Client: What surface of the target does this minibinder cover?

Consultant: A largely helical, methionine-rich face of the bacterial nucleoid-associated protein Cflav_PD1545, against which the 71-residue binder lays two helices. All structures and outcomes here are computed, not measured.

Client: The target sequence is: MSSIGKLMKQAARMQQQMEEIQAQLAARTVEATSGGGAVKVVARCDGTLASIKVDPQALNPADAQLVEDMILTATNQALAQAKDISNKEMGKVTSGFNLPGLT

The starting binder is: PSQEFEAGLPEDKITLAQMIHIQDIILAILNEIDRLFKEEGVKDKDLKKGIDDFLDFIKRQKARDIKEFNN

Computed backbone of the complex, before any changes:
């Protein structure tokens, strides 16, 4: 009974932590910029985008490719930061796990 | 192998993949609990129901998250 009780507690804790962390990640944001701050992208740590802001003074009608490249750069950087945070936070769910007799 | 860990996943699916992985660990723990319950001859009917209900809940959550992952 005590080994069953301990394992039930571990399983319940992992499930609760996973749900709590998923909710935190959905609410947490990161930002990245490109073009010296001309483009700013904010991402949520669940991997979605919250906003993209472009300084109008960075717009050059003759070179739309430049702005497109700056947006792509800042977006990829914001999403990379979000991914790193997601991995670190979800790693906490399993980091203390130790199943006696299985290790 | 063709599988790069998370390296090819769209960012919005990384959290789902992590949740599915953790759910598999939880299912492994619950299956071990069920094995111990049967092996030790435990006759606590409320505990058995709790184990079965928890197994069912995690299986349903995993199925939901897999469906969303494939969407």
């Amino acid at each position: 009974m005590s080994s069953i009780g301990k394992l039930m507690k571990q399983a319940a804790r992992m499930q609760q932590q996973m749900e709590e962390i998923q909710a935190q990640l959905a609410a947490r944001t990161v930002e990245a910029t490109s073009g010296g701050g001309a483009v700013k992208v904010v991402a949520r740590c669940d991997g979605t985008l919250a906003s993209i802001k472009v300084d109008p003074q960075a717009l050059n009608p003759a070179d739309a490719q430049l702005v497109e490249d700056m947006i792509l750069t800042a977006t990829n950087q914001a999403l990379a930061q979000a991914k790193d945070i997601s991995n670190k936070e979800m790693g906490k769910v399993t980091s203390g796990f130790n199943l006696p007799g299985l290790t | 192998p063709s599988q790069e860990f998370e390296a090819g996943l769209p960012e919005d699916k990384i959290t789902l993949a992590q949740m599915i992985h953790i759910q598999d660990i939880i299912l492994a723990i619950l299956n071990e609990i069920d094995r111990l319950f049967k092996e030790e001859g435990v006759k606590d009917k409320d505990l058995k129901k709790g184990i079965d209900d928890f197994l069912d809940f995690i299986k349903r959550q995993k199925a939901r998250d897999i469906k969303e992952f494939n969407n």

Call the best design so far the parent. In binder helix 1, Ile14 rests against target Lys83. Does I14M bring stronger binding than the parent's?

Consultant: No, predicted binding is about level, so Ile14 stays. Methionine meets the same lysine and apparently does the same job.

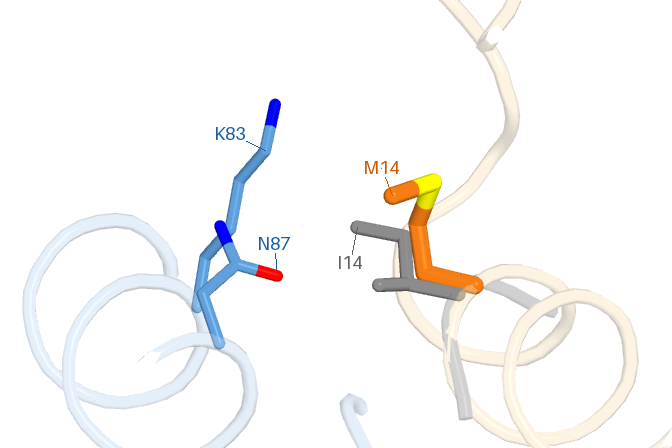
I14M near target Lys83 and Asn87, with the old side chain gray, the new one orange and target residues blue. Each close-up shows one of several predicted models, with close polar atoms joined by dashes; the discussion ignores those that don't recur across predictions.

Client: Binder Thr15 only grazes target Gln22, Cys45, Asp46, Ser86 and Met90. Does the T15I mutant bind more tightly or more loosely?

Consultant: More tightly, by prediction, and it becomes the parent. Isoleucine settles against target Leu25 and Asp46, probably filling space that the smaller, polar threonine leaves open.

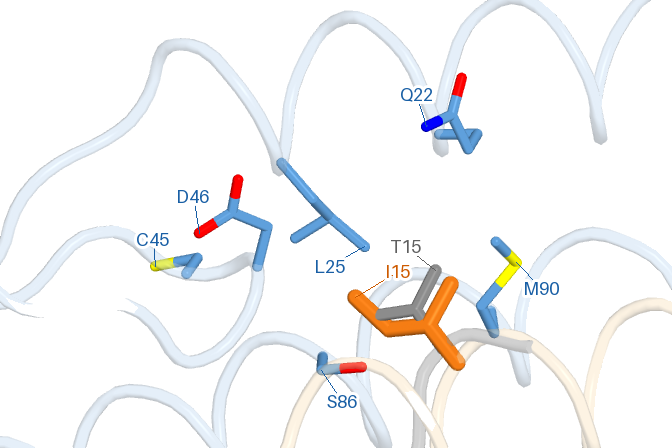
T15I among target Gln22, Leu25, Asp46, Ser86 and Met90.

Client: Binder Ile26 lies against target Met14 and Gln15. Is I26T worth keeping?

Consultant: No, predicted binding falls sharply. Threonine touches and hydrogen-bonds to Gln15 but loses Met14, while binder Phe57 loses Gln15. The polar bond seems a poor exchange for nonpolar packing.

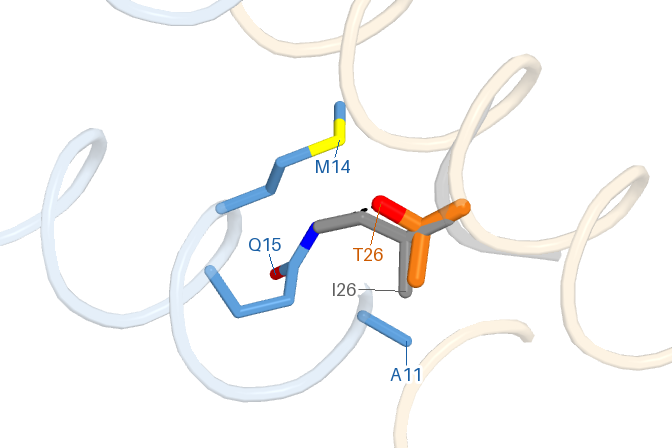
I26T beside target Ala11, Met14 and Gln15.

Client: Early in helix 1, the parent's Glu11 touches target Gly47. Does E11V strengthen binding?

Consultant: Yes, stronger binding is predicted, and the substitution carries forward. Valine contacts target Asp46, Gly47 and Lys83, and binder Ile15 gains target Ser86. A compact, neutral group may suit this loop better than a negative charge near Asp46.

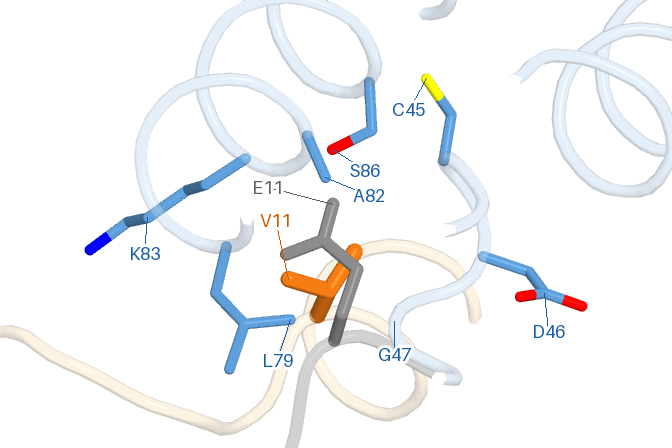
E11V with target Asp46, Gly47, Leu79 and Lys83.

Client: Farther along that helix, Ile33 meets target Leu7 and Met8. Is the I33F mutant tighter or looser than the parent?

Consultant: Far looser in the predictions, with no reliable bound arrangement from which to read contacts. The ring may be too bulky here.

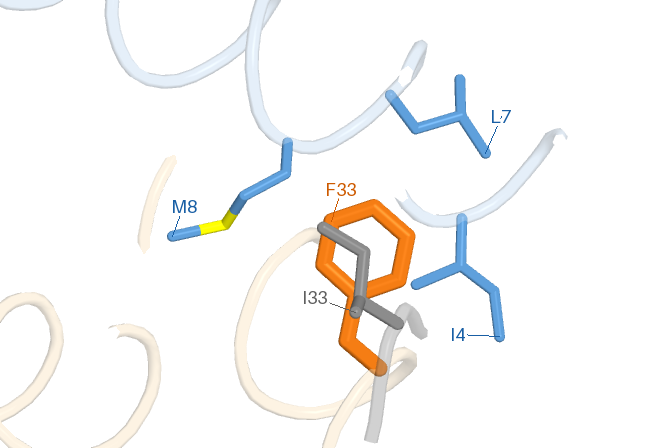
I33F near target Ile4, Leu7 and Met8.

Client: Would I26Y, replacing the binder isoleucine against target Met14 and Gln15, be worth adopting?

Consultant: No, computed binding drops steeply. The mutant cannot be placed with confidence, so crowding by tyrosine's ring is only a guess.

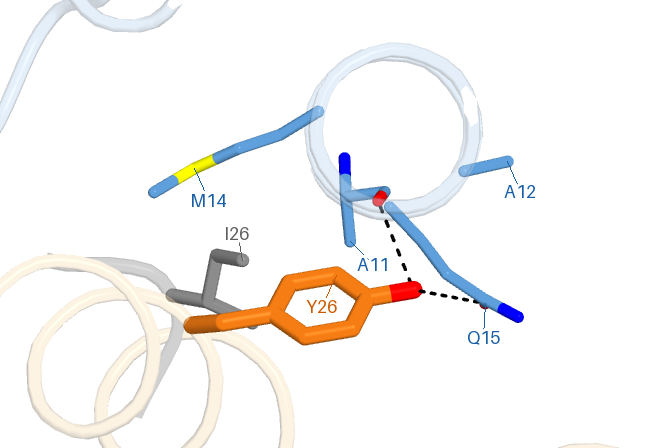
I26Y beside target Ala11, Ala12, Met14 and Gln15.

Client: In binder helix 2, Phe54 covers target Met8, Ala11, Ala12 and Gln15. Does F54I give stronger binding?

Consultant: No, it is predicted to be much weaker. Isoleucine merely brushes Met8 and Ala12. Binder Leu47 gains Met8, but binder Ile29 loses Ala11. The small alanines probably leave a hollow that takes a broad ring to fill.

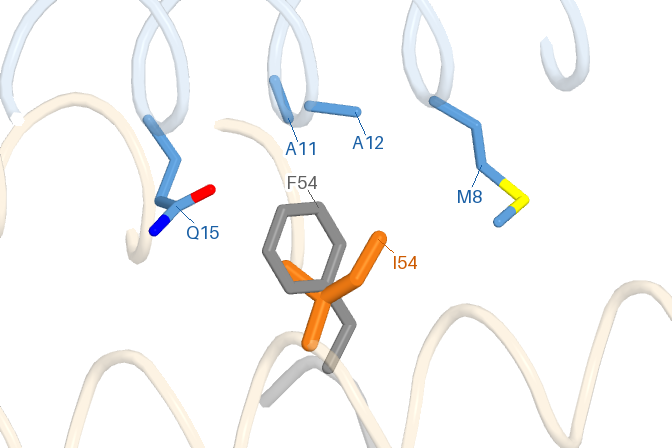
F54I facing target Met8, Ala11, Ala12 and Gln15.

Client: Binder Ile25 touches target Met14 and Phe97. Does I25W tighten or loosen binding?

Consultant: Neither; modelled binding is similar, and the parent stands. Tryptophan keeps both partners and adds target Thr94 and Leu102, so the contacts don't explain the lack of gain.

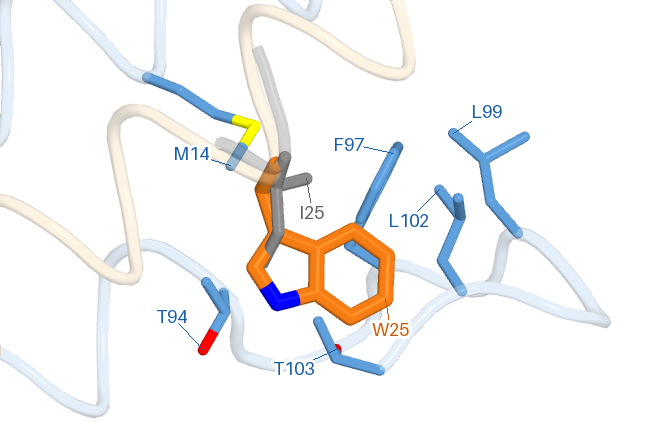
I25W with target Met14, Thr94, Phe97 and Leu102.

Client: Is there value in I26S, at the binder position contacting target Met14 and Gln15?

Consultant: No, expected binding declines greatly, and no dependable complex emerges. Small, polar serine presumably cannot supply isoleucine's nonpolar surface.

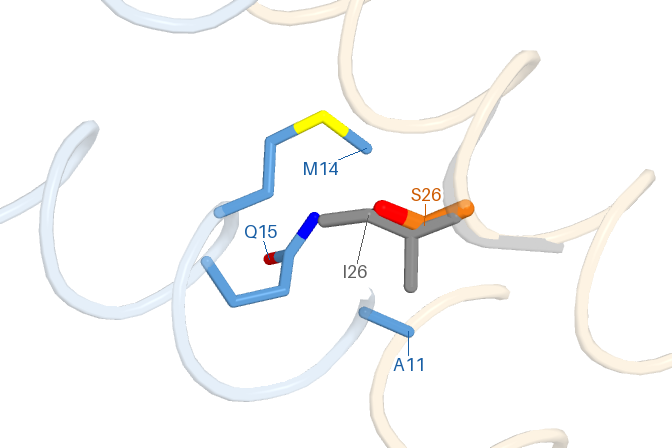
I26S near target Ala11, Met14 and Gln15.

Client: Does I26W, replacing that same contact with Met14 and Gln15, improve on the parent?

Consultant: No, predicted binding is far weaker, and the placement is again uncertain. Since smaller polar and larger aromatic residues both fare badly, the site seems to need isoleucine's size as well as its hydrophobicity.

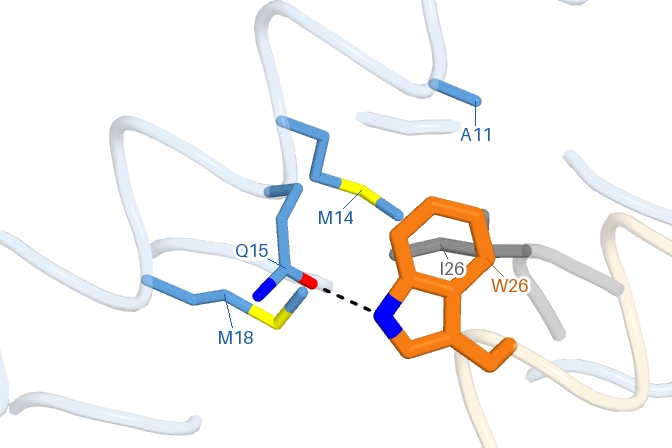
I26W among target Ala11, Met14, Gln15 and Met18.

Client: Binder Ile22 sits against target Met18 and Val93. Does the I22W mutant hold more tightly or more loosely?

Consultant: More loosely, as modelled. Tryptophan retains both, adds target Met14, Ile21 and Met90, and hydrogen-bonds to Thr94. Binder Ile15 gains target Met90 and binder Ile25 gains target Leu99, but binder Ile25 and Ile29 lose target Phe97. Accommodating the ring may disturb neighboring packing.

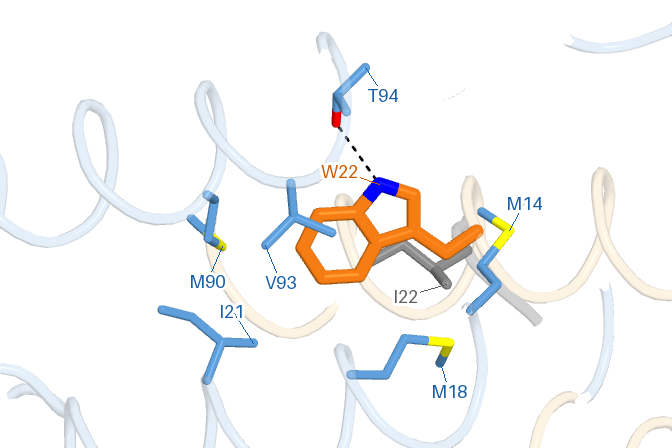
I22W with target Met14, Met18, Ile21, Met90, Val93 and Thr94.

Client: Gly50, in binder helix 2, has no lasting target contact. Is G50L worth keeping?

Consultant: Not especially; predicted binding hardly moves, so glycine stays. Leucine reaches target Met8, and binder Ile29 picks up target Leu99. Perhaps Met8 is already covered well enough.

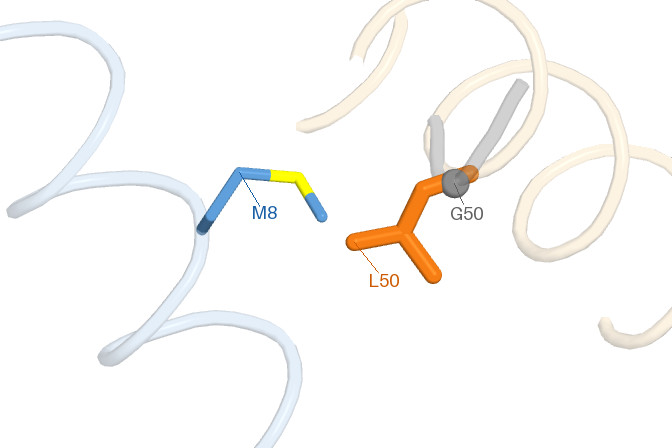
G50L beside target Met8.

Client: Binder Phe57 leans on target Gln15. Does F57K make binding stronger?

Consultant: No, it roughly matches the parent in the predictions and is set aside. Lysine only skims target Gln15 and Glu19, suggesting that neither the old ring nor the new charge contributes much.

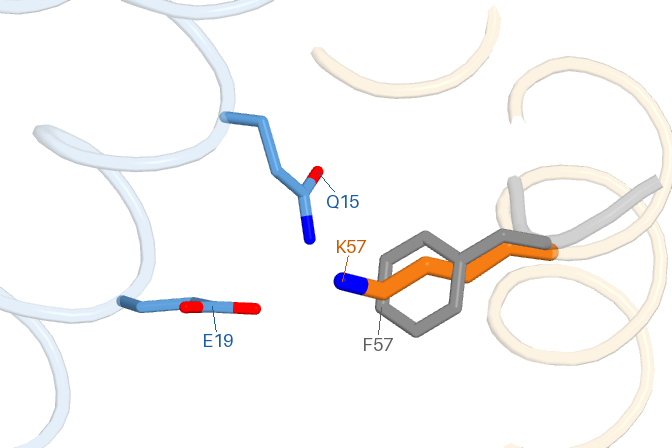
F57K near target Gln15 and Glu19.

Client: Pro1, in the binder's opening loop, makes no consistent contact with the target. Is P1K tighter or looser?

Consultant: Neither; computed binding is about equal, and proline remains. Lysine finds no steady partner either, probably being too far from the interface.

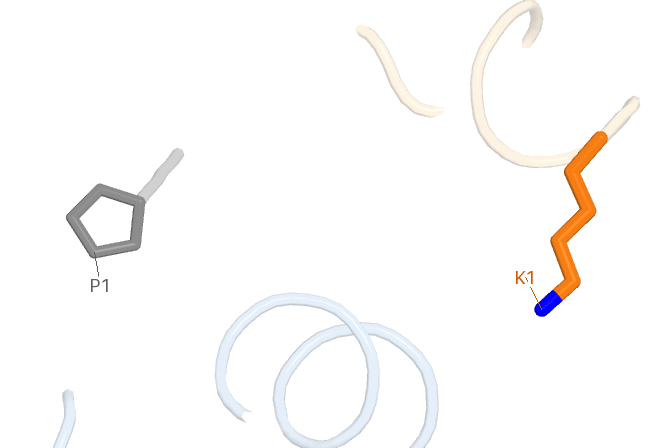
P1K, with the old binder overlaid on the new pose and no target residue close enough to draw.

Client: Would I33A be worth adopting, where binder Ile33 touches target Leu7 and Met8?

Consultant: Yes, predicted binding improves, making this the parent. Alanine keeps only Leu7, but binder Leu30 gains target Met8 and Ala11, and binder Ala28 gains target Leu102. Less bulk may let the helix seat better, which also fits the result with phenylalanine.

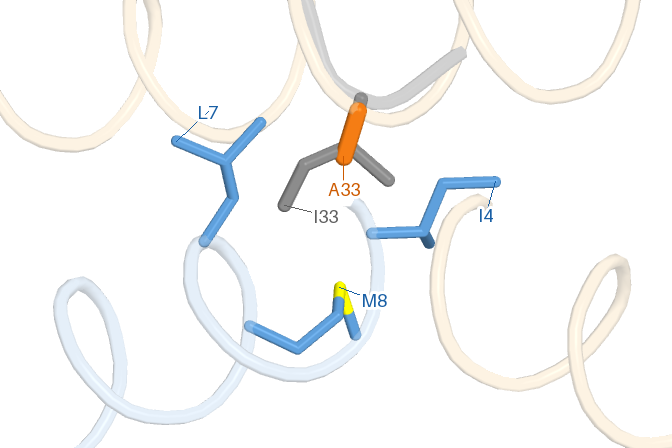
I33A facing target Ile4, Leu7 and Met8.

Client: In this parent, Ile14 still rests on target Lys83. Does I14M strengthen binding here?

Consultant: No, the prediction is again about even, so Ile14 stays. Methionine now reaches target Ser86 and Asn87 as well as Lys83, but touching these polar residues apparently adds little.

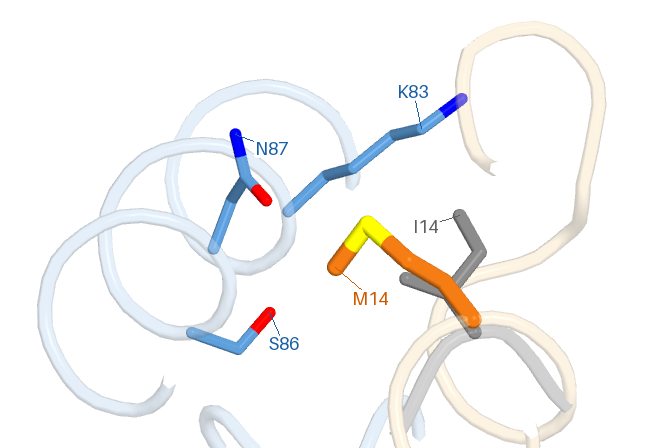
I14M alongside target Lys83, Ser86 and Asn87.

Client: Binder Ile15 contacts target Leu25, Asp46 and Ser86. Does the I15F mutant bind more tightly or more loosely?

Consultant: More loosely, by prediction. Phenylalanine keeps Leu25 but trades Asp46 and Ser86 for target Gln22 and Met90, and binder Val11 also loses Asp46. With isoleucine ahead of threonine too, a medium-sized nonpolar group seems to fit best.

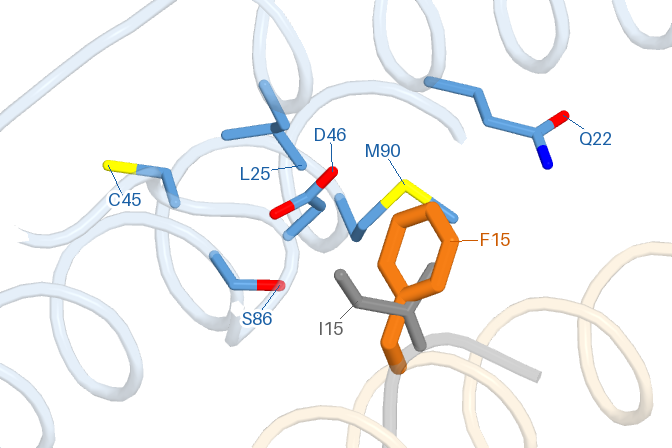
I15F among target Gln22, Leu25, Asp46, Ser86 and Met90.

Client: Which design is best overall?

Consultant: The one carrying E11V, T15I and I33A. It is predicted to bind far better than the start, with a confidently modelled interface.

Its sequence is: PSQEFEAGLPVDKIILAQMIHIQDIILAILNEADRLFKEEGVKDKDLKKGIDDFLDFIKRQKARDIKEFNN

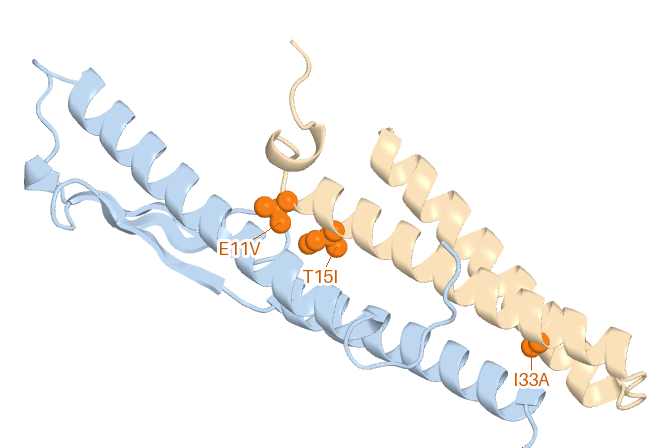
The whole final complex, target pale blue and binder pale orange, with the E11V, T15I and I33A side chains as orange spheres.

Client: So what does this target want from a binder?

Consultant: The predictions favor nonpolar side chains sized to each site. On binder helix 1, that means valine at 11 by the target's Asp46–Gly47 loop, and isoleucines at 15, 22 and 26 against target Leu25, Met18 and Met14 respectively. Position 33 does best with a small alanine, and helix 2 with phenylalanine at 54 over target Ala11 and Ala12. Binder Gln18 also hydrogen-bonds to target Asn87, though no mutant tests its value.

The substitutions tried at binder positions 1, 14, 25, 50 and 57 make little predicted difference, even when they add contacts. The predictions argue against aromatic bulk at 15, 22, 26 or 33, small polar residues at 26, and giving up the ring at 54 for isoleucine.